Substitutions in a minibinder against a DUF4240 domain-containing protein

Target, a DUF4240 domain-containing protein from an Eisenbacteria bacterium: MSPADEKFWDAVDRIRAAEPRYRRECYGFVMAALGWTVQALPAERLADPAHRHLTGGELLQGVVALARREFGLMAPTVFREWGLVQGSDLGAVVFQLVAAGQLSARPEDRPEDFEGGPGLLAALSEGLDLGVPRRPKPRPSGDPDPPGTEA

Starting binder: SIKDKIKKLIKKRLKTRKKKPKPKKKPKYNFNKKFKLLVKALQNDDDDDDEDLELLKEVIDFVVDRFYAVLFPDLSEDKAVEIILDFFDELANQ

Predicted starting complex, target first:
């Protein structure tokens, strides 16, 4: 393990000692997703350091994409066990890492940038239809209102 | 019952994985396709079919291995069984 890796995991352990809401493993995954998403940016953004900073939405999309790639249909279960249920949980992890000196934030970045969208588990579950015949379900014709659908 | 068979297979794989995890080359495993085949086989009520039992074991082993790659060692055996059964229930209800 490199000295930089030791510093990172020491910081995560201090974060979790103060607030043990998120599993240790999810911090490493978020950092991997950040790097993976940055490397997938168009060449013109990569060439300009001022434009390589991900928005909260871009990071969230990258986290979902990498989770689907690595965990497939298991991704929602893994994230639930990690504590990453809502976009605000991702924001909390990101800003915990910023406060611990492990990520940089722009002055305009806010934890609220991760709020207001669909839930993180809902985003991971989108399009997870296996084509398996479904049992009849007692539900109204397509009118479920998840909490927070309205602003 | 099929639920009891699933529990037994999960527990068996958990014990063998803890003793000697196998480093595998990572061929692509199409879980979605394998799970669809398993559900279709189970709907045909072929509990005595050795091929269906081998498919069940294959799917269980894959799921156990993948969940423990990301959640082990912080899970007890009982919690791991609970999570994996809930995962299959969620898939069956989607």
């Amino acid at each position: 393990m490199s000295p930089a890796d030791e510093k990172f995991w020491d910081a995560v352990d201090r974060i979790r000692a103060a607030e043990p809401r998120y599993r240790r493993e999810c911090y490493g995954f978020v950092m991997a997703a950040l790097g993976w998403t940055v490397q997938a940016l168009p060449a013109e953004r990569l060439a300009d350091p001022a434009h390589r900073h991900l928005t909260g939405g871009e990071l969230l999309q990258g986290v979902v994409a990498l989770a689907r790639r690595e965990f497939g249909l298991m991704a929602p279960t893994v994230f639930r066990e990690w504590g990453l249920v809502q976009g605000s949980d991702l924001g909390a992890v990101v800003f915990q890492l910023v406060a611990a000196g492990q990520l940089s934030a722009r002055p305009e970045d806010r934890p609220e940038d991760f709020e207001g969208g669909p839930g993180l588990l809902a985003a991971l579950s989108e399009g997870l239809d296996l084509g398996v015949p479904r049992r009849p379900k007692p539900r109204p014709s397509g009118d479920p209102d998840p909490p927070g659908t309205e602003a | 019952s099929i639920k009891d068979k699933i529990k037994k297979l999960i527990k068996k794989r958990l014990k063998t994985r803890k003793k000697k995890p196998k480093p595998k080359k990572k061929p692509k495993y199409n879980f979605n396709k394998k799970f669809k085949l398993l559900v279709k086989a189970l709907q045909n009520d072929d509990d005595d079919d050795d091929e269906d039992l081998e498919l069940l074991k294959e799917v269980i082993d894959f799921v156990v291995d993948r969940f423990y790659a990301v959640l082990f060692p912080d899970l007890s055996e009982d919690k791991a069984v609970e999570i994996i059964l809930d995962f299959f229930d969620e898939l069956a209800n989607q």

All structures and effects on binding described here are computed predictions, not laboratory measurements.

1. Binder Phe67, in helix 3, rests against target Met74, Thr77 and Val78. How does the F67V mutant compare with the starting sequence? It probably underperforms, and is dropped. Val67 reaches only Met74, suggesting that valine is too short to cover this largely nonpolar patch.

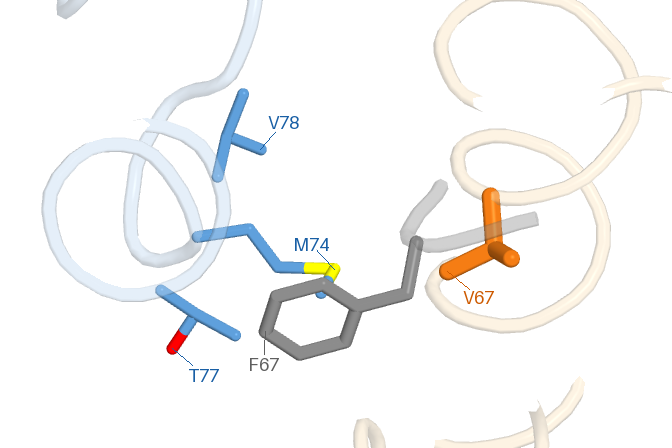
F67V beside target Met74, Thr77 and Val78, with the old side chain gray, the new one orange and target residues blue. Only one of the repeated predictions is pictured each time, with dashes for its possible hydrogen bonds; the discussion ignores those that don't recur across predictions.

2. Binder Leu71, in a loop, touches target Glu81 and hydrogen-bonds through its backbone to target Arg23. Could L71W cost the binder some grip? Yes, the predicted grip loosens, so leucine stays. Trp71 meets target Phe71, Met74 and Val78, and its backbone bonds to target Trp82 instead. The binder shifts and its Phe67 loses target Met74 and Thr77, so the bulky ring may displace a useful neighbour.

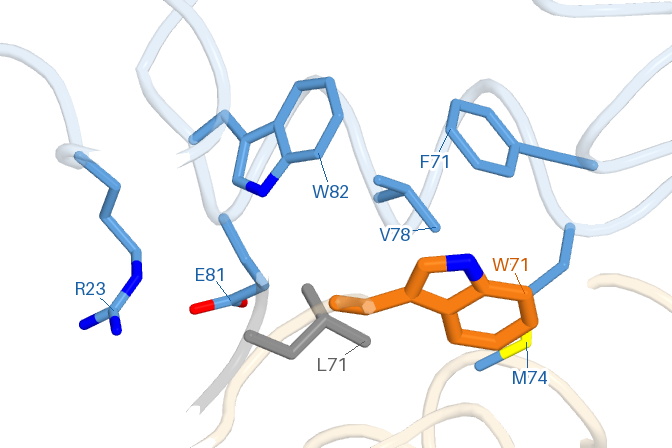
L71W with target Arg23, Phe71, Met74, Val78, Glu81 and Trp82.

3. Binder Asn44, in helix 2, has no stable target contact, while loop residue Val70 lies against target Phe71 and Val78. Would N44D with V70P make binding worse or better? Worse, the prediction says, and neither is kept. Asp44 finds no partner, and Pro70 only grazes target Glu25. Lost hydrophobic packing is a plausible cause, though N44D may contribute.

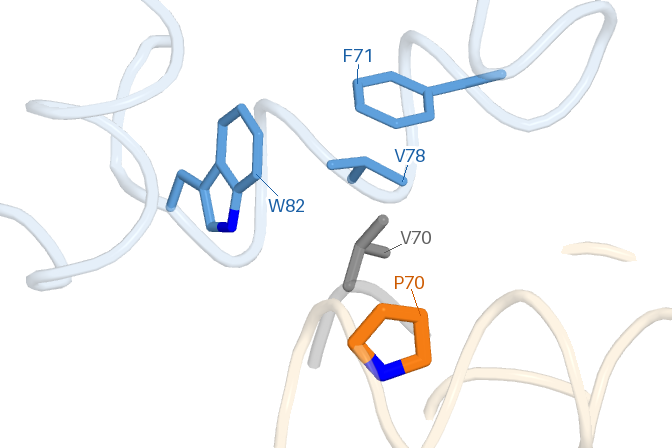
V70P with target Phe71, Val78 and Trp82.

4. Binder Phe67 still covers target Met74, Thr77 and Val78. What is the verdict on F67W? Strongly unfavourable, with much weaker predicted binding, so phenylalanine stays. The mutant cannot be placed reliably on the target, leaving its contacts unknown. Taken with F67V, this suggests a site that valine underfills and tryptophan overfills.

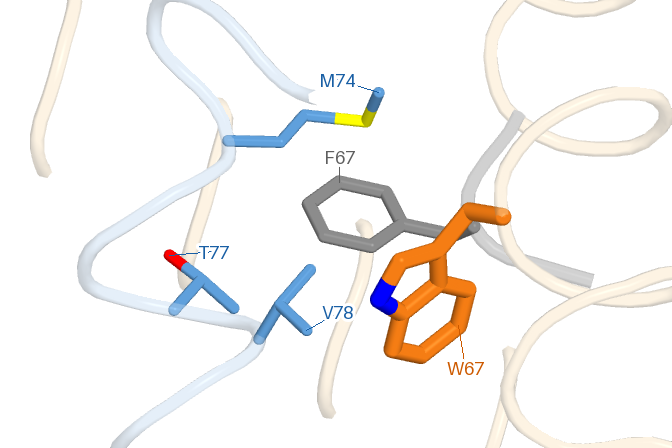
F67W with target Met74, Thr77 and Val78.

5. Binder Phe35, in helix 2, touches target Leu130, and binder Leu71 meets target Arg23 and Glu81. How do F35L and L71I together affect binding? The mutant probably outperforms the parent sequence, and replaces it. Leu35 keeps Leu130, while Ile71 keeps its partners and adds target Val78 and Trp82. Isoleucine may suit this nonpolar surface without tryptophan's bulk, but either substitution could account for the gain.

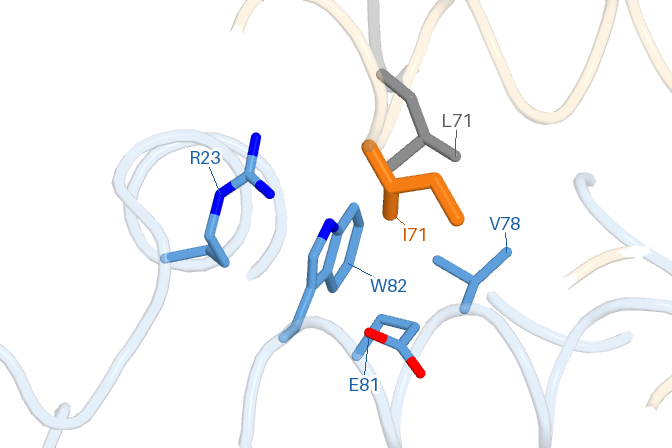
L71I with target Arg23, Val78, Glu81 and Trp82.

6. Binder Gln43, in helix 2, hydrogen-bonds to the backbone of target Pro133, and binder Val63, in helix 3, touches target Met74. Could Q43R with V63I weaken the hold? No, the modelled hold tightens, and both carry forward. In a shifted pose, Arg43 bonds to the backbone of target Val132 and lies along target Arg134 despite their like charges. Ile63 retains Met74. Arginine's reach, isoleucine's extra carbon or both may help.

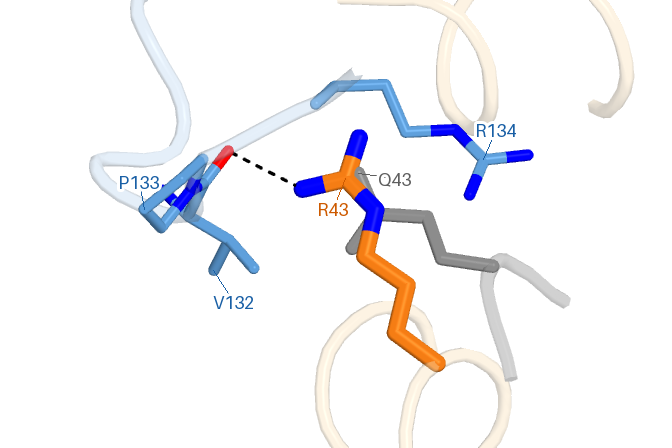
Q43R with target Val132, Pro133 and Arg134, the old binder overlaid on the new pose.

7. Binder Leu35 now contacts target Leu73, and binder Leu75, in a loop, just brushes target Arg23. Would L35F with L75F make a worse binder or a better one? A far worse one, by prediction, so both leucines stay. Phe35 keeps Leu73 and Phe75 settles against Arg23, but the binder moves and its Arg66 loses target Glu70 and Phe71. One or both rings may push it out of a better arrangement.

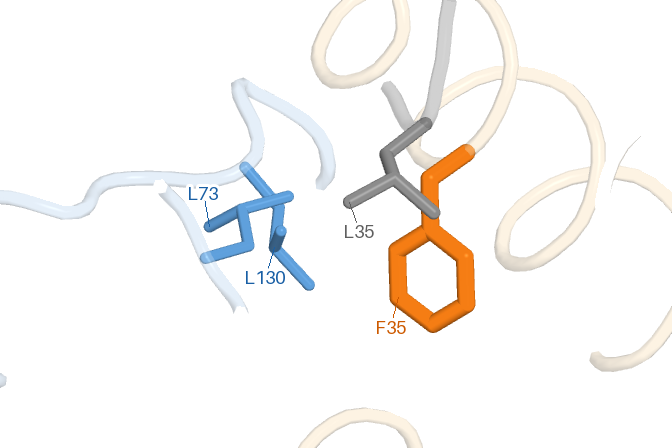
L35F with target Leu73 and Leu130.

8. Binder Pro73, in a loop, only skims target Arg23 and Glu25. What is the verdict on P73K? Favourable: predicted binding improves, and this mutant becomes the parent sequence. Lys73 makes no lasting contact, but the pose changes, bringing binder Leu35 to target Leu130 and binder Gln94 to target Asp129 and Leu130. The benefit seems indirect, perhaps because removing proline frees the loop.

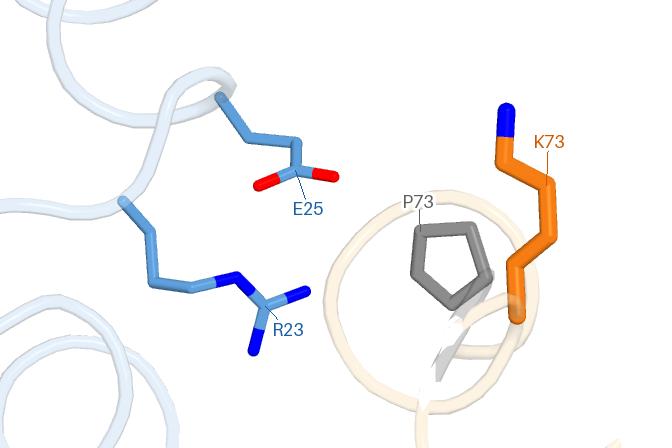
P73K with target Arg23 and Glu25.

9. In binder helix 2, Lys36 leans on target Leu130, while Asn44 has no steady partner. How does a mutant with K36R and N44D compare? It probably matches the parent sequence, which is retained. Neither new side chain holds the target steadily. The pose shifts, and contacts gained at target Phe71 and Leu73 may offset losses at Leu130 and Val132.

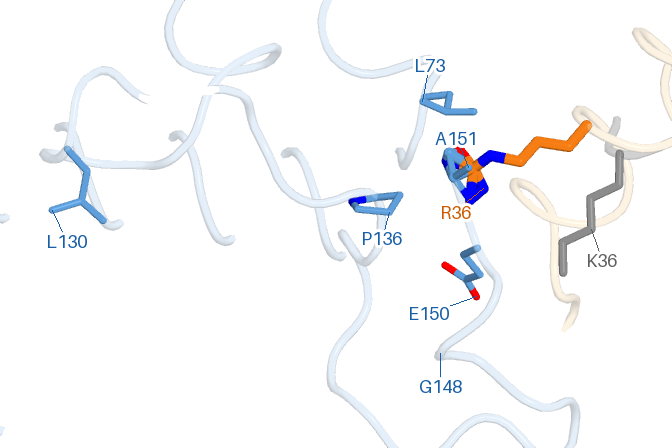
K36R with target residues including Leu73, Leu130 and Pro136.

10. Binder Arg17, in helix 1, makes no persistent target contact. Could R17K cost any grip? No, the computed grip stays about as before, and arginine remains. Lys17 is also unengaged, so a swap that preserves charge away from the interface presumably matters little.

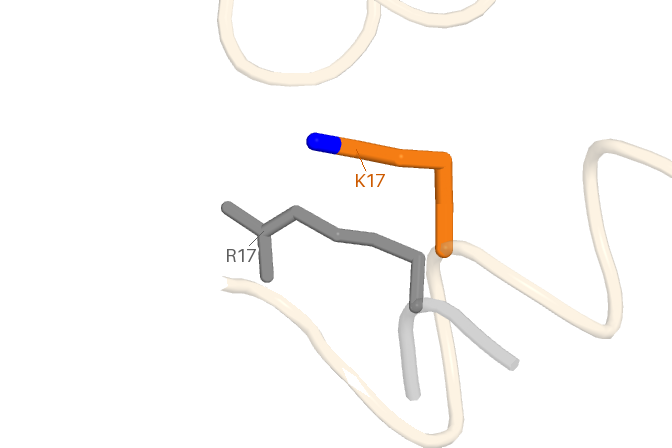
R17K, with no target residue near enough to draw.

11. In binder helix 4, Ile83 touches target Glu81, and Phe87 covers target Leu73 and Met74. Would I83N with F87V make binding worse or better? It is predicted to be worse, and both are dropped. Asn83 meets target Thr77 and hydrogen-bonds to Glu81, while Val87 keeps the ring's partners. Binder Glu90 loses its salt bridge to target Arg80. Burying less nonpolar surface may outweigh the new bond, though the substitutions are not tested separately.

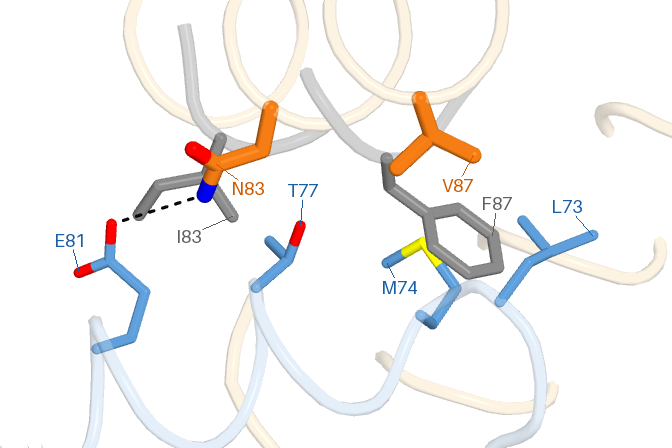
I83N and F87V with target Leu73, Met74, Thr77 and Glu81.

12. Binder Asn44 still lacks a regular target partner. What is the verdict on N44D alone? Unfavourable, with weaker predicted binding, so asparagine stays. Asp44 is equally unengaged, while the backbones of binder Ala92 and Gln94 lose their bonds to target Arg134. The contacts do not explain this distant effect, or why N44D is tolerated alongside K36R.

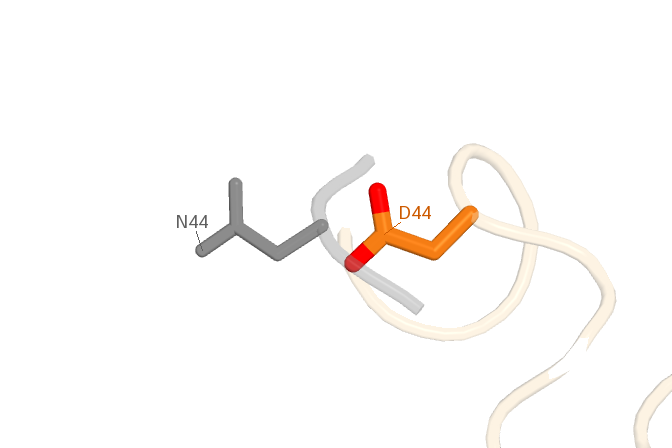
N44D, the old binder overlaid on the new pose, with no target residue near enough to draw.

13. Binder Arg66, in helix 3, forms a salt bridge with target Glu70 and hydrogen-bonds to its backbone. How does R66K affect binding? The mutant probably matches the parent sequence, and is not adopted. Lys66 keeps the hydrogen bond without the salt bridge, suggesting that the bridge adds little.

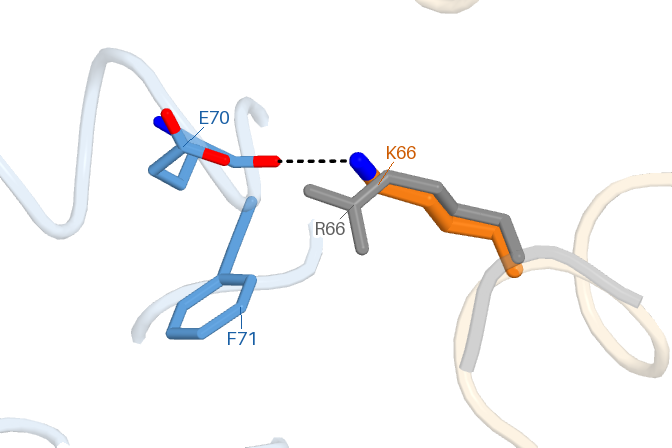
R66K with target Glu70 and Phe71.

14. Binder Lys79, in helix 4, forms a salt bridge with target Glu81. Could K79R loosen the grip? Yes, the modelled grip loosens, and lysine stays. Arg79 keeps the bridge, so the local contact offers no explanation. Rearrangements elsewhere, including binder Phe67 leaving target Phe71, may play a part.

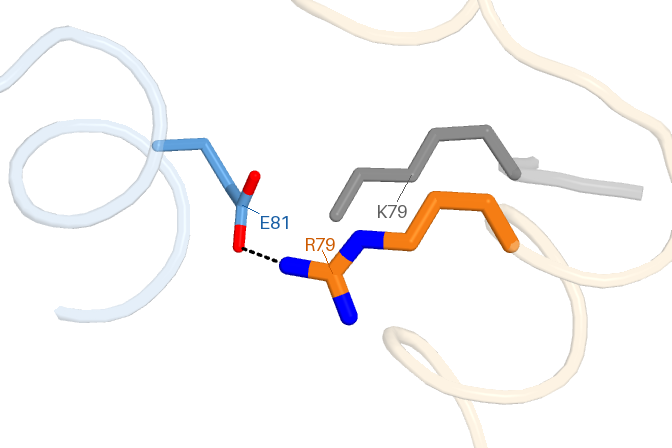
K79R with target Glu81.

15. Binder Glu90, in helix 4, pairs with target Arg80, and the binder's terminal Gln94 touches target Asp129 and hydrogen-bonds to Leu130 and Arg134. Would E90K with Q94E make binding worse or better? Neither, according to the prediction, so the parent sequence stands. Lys90 puts a positive charge near Arg80, and Glu94 disengages. The lost interactions may be dispensable, or offset by new contacts at target Phe71 and Leu73.

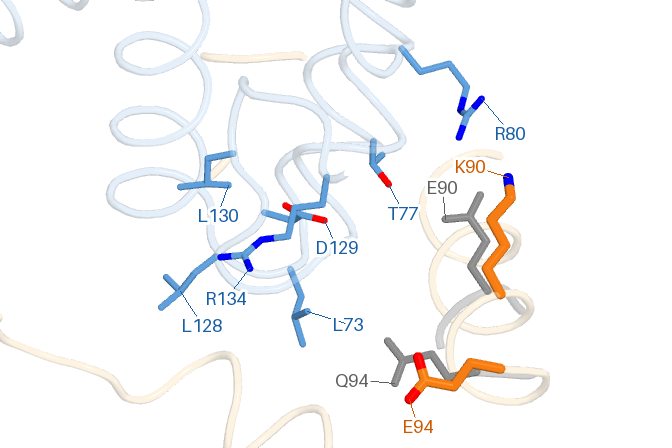
E90K and Q94E with target residues including Arg80, Asp129, Leu130 and Arg134.

16. Binder Lys36 rests on target Leu130, and binder Arg66 holds target Glu70. What is the verdict on K36R with R66K? Neutral: predicted binding is essentially unchanged, and neither is kept. Arg36 touches Leu130 and Lys66 bonds to the Glu70 backbone, so either long, positive side chain seems to serve at these positions.

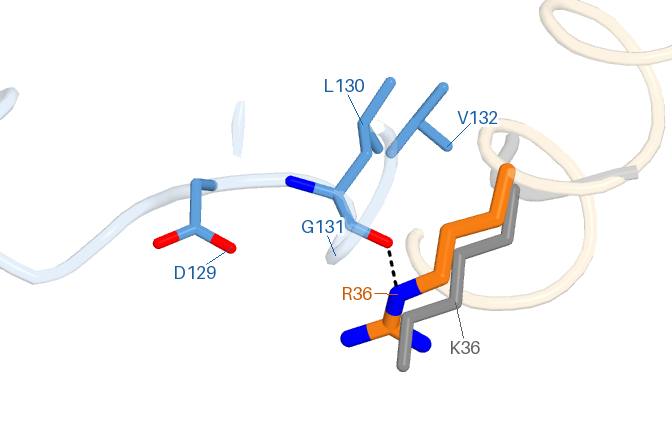
K36R with target Asp129, Leu130, Gly131 and Val132, the old binder overlaid on the new pose.

The best design is mutant 8, carrying F35L, Q43R, V63I, L71I and P73K. It is predicted to bind far better than the starting sequence, with a confidently modelled interface.

Final binder: SIKDKIKKLIKKRLKTRKKKPKPKKKPKYNFNKKLKLLVKALRNDDDDDDEDLELLKEVIDFIVDRFYAVIFKDLSEDKAVEIILDFFDELANQ

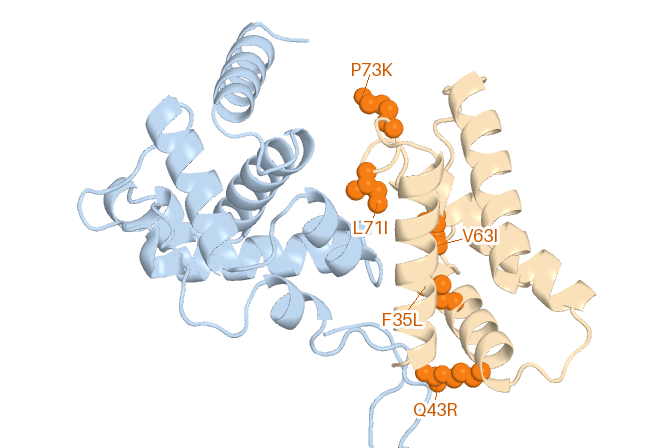
The final complex, with the target pale blue, the binder pale orange and side chains that differ from the start as orange spheres.

Against this target, the predictions favor well-fitted hydrophobic side chains over the patch formed by target Phe71, Leu73, Met74, Val78 and Trp82. On the binder, that means phenylalanine at 67, supported by Ile63, Val70, Ile71 and Phe87, with Ile83 alongside. A second area, the target loop from Leu130 to Arg134, is met by binder Leu35, Val39 and long, positive side chains at 36 and 43. Several of these preferences rest on paired substitutions, and Val39 is never varied.

Around the edge, the predictions favor binder Lys79 opposite target Glu81, either arginine or lysine at 66 to bond with the backbone of target Glu70, and lysine over proline at binder position 73. Binder positions 17, 90 and 94 appear more tolerant. The predictions argue against valine at 67, tryptophan at 67 or 71, K79R, N44D alone or with V70P, and the pairs L35F with L75F and I83N with F87V.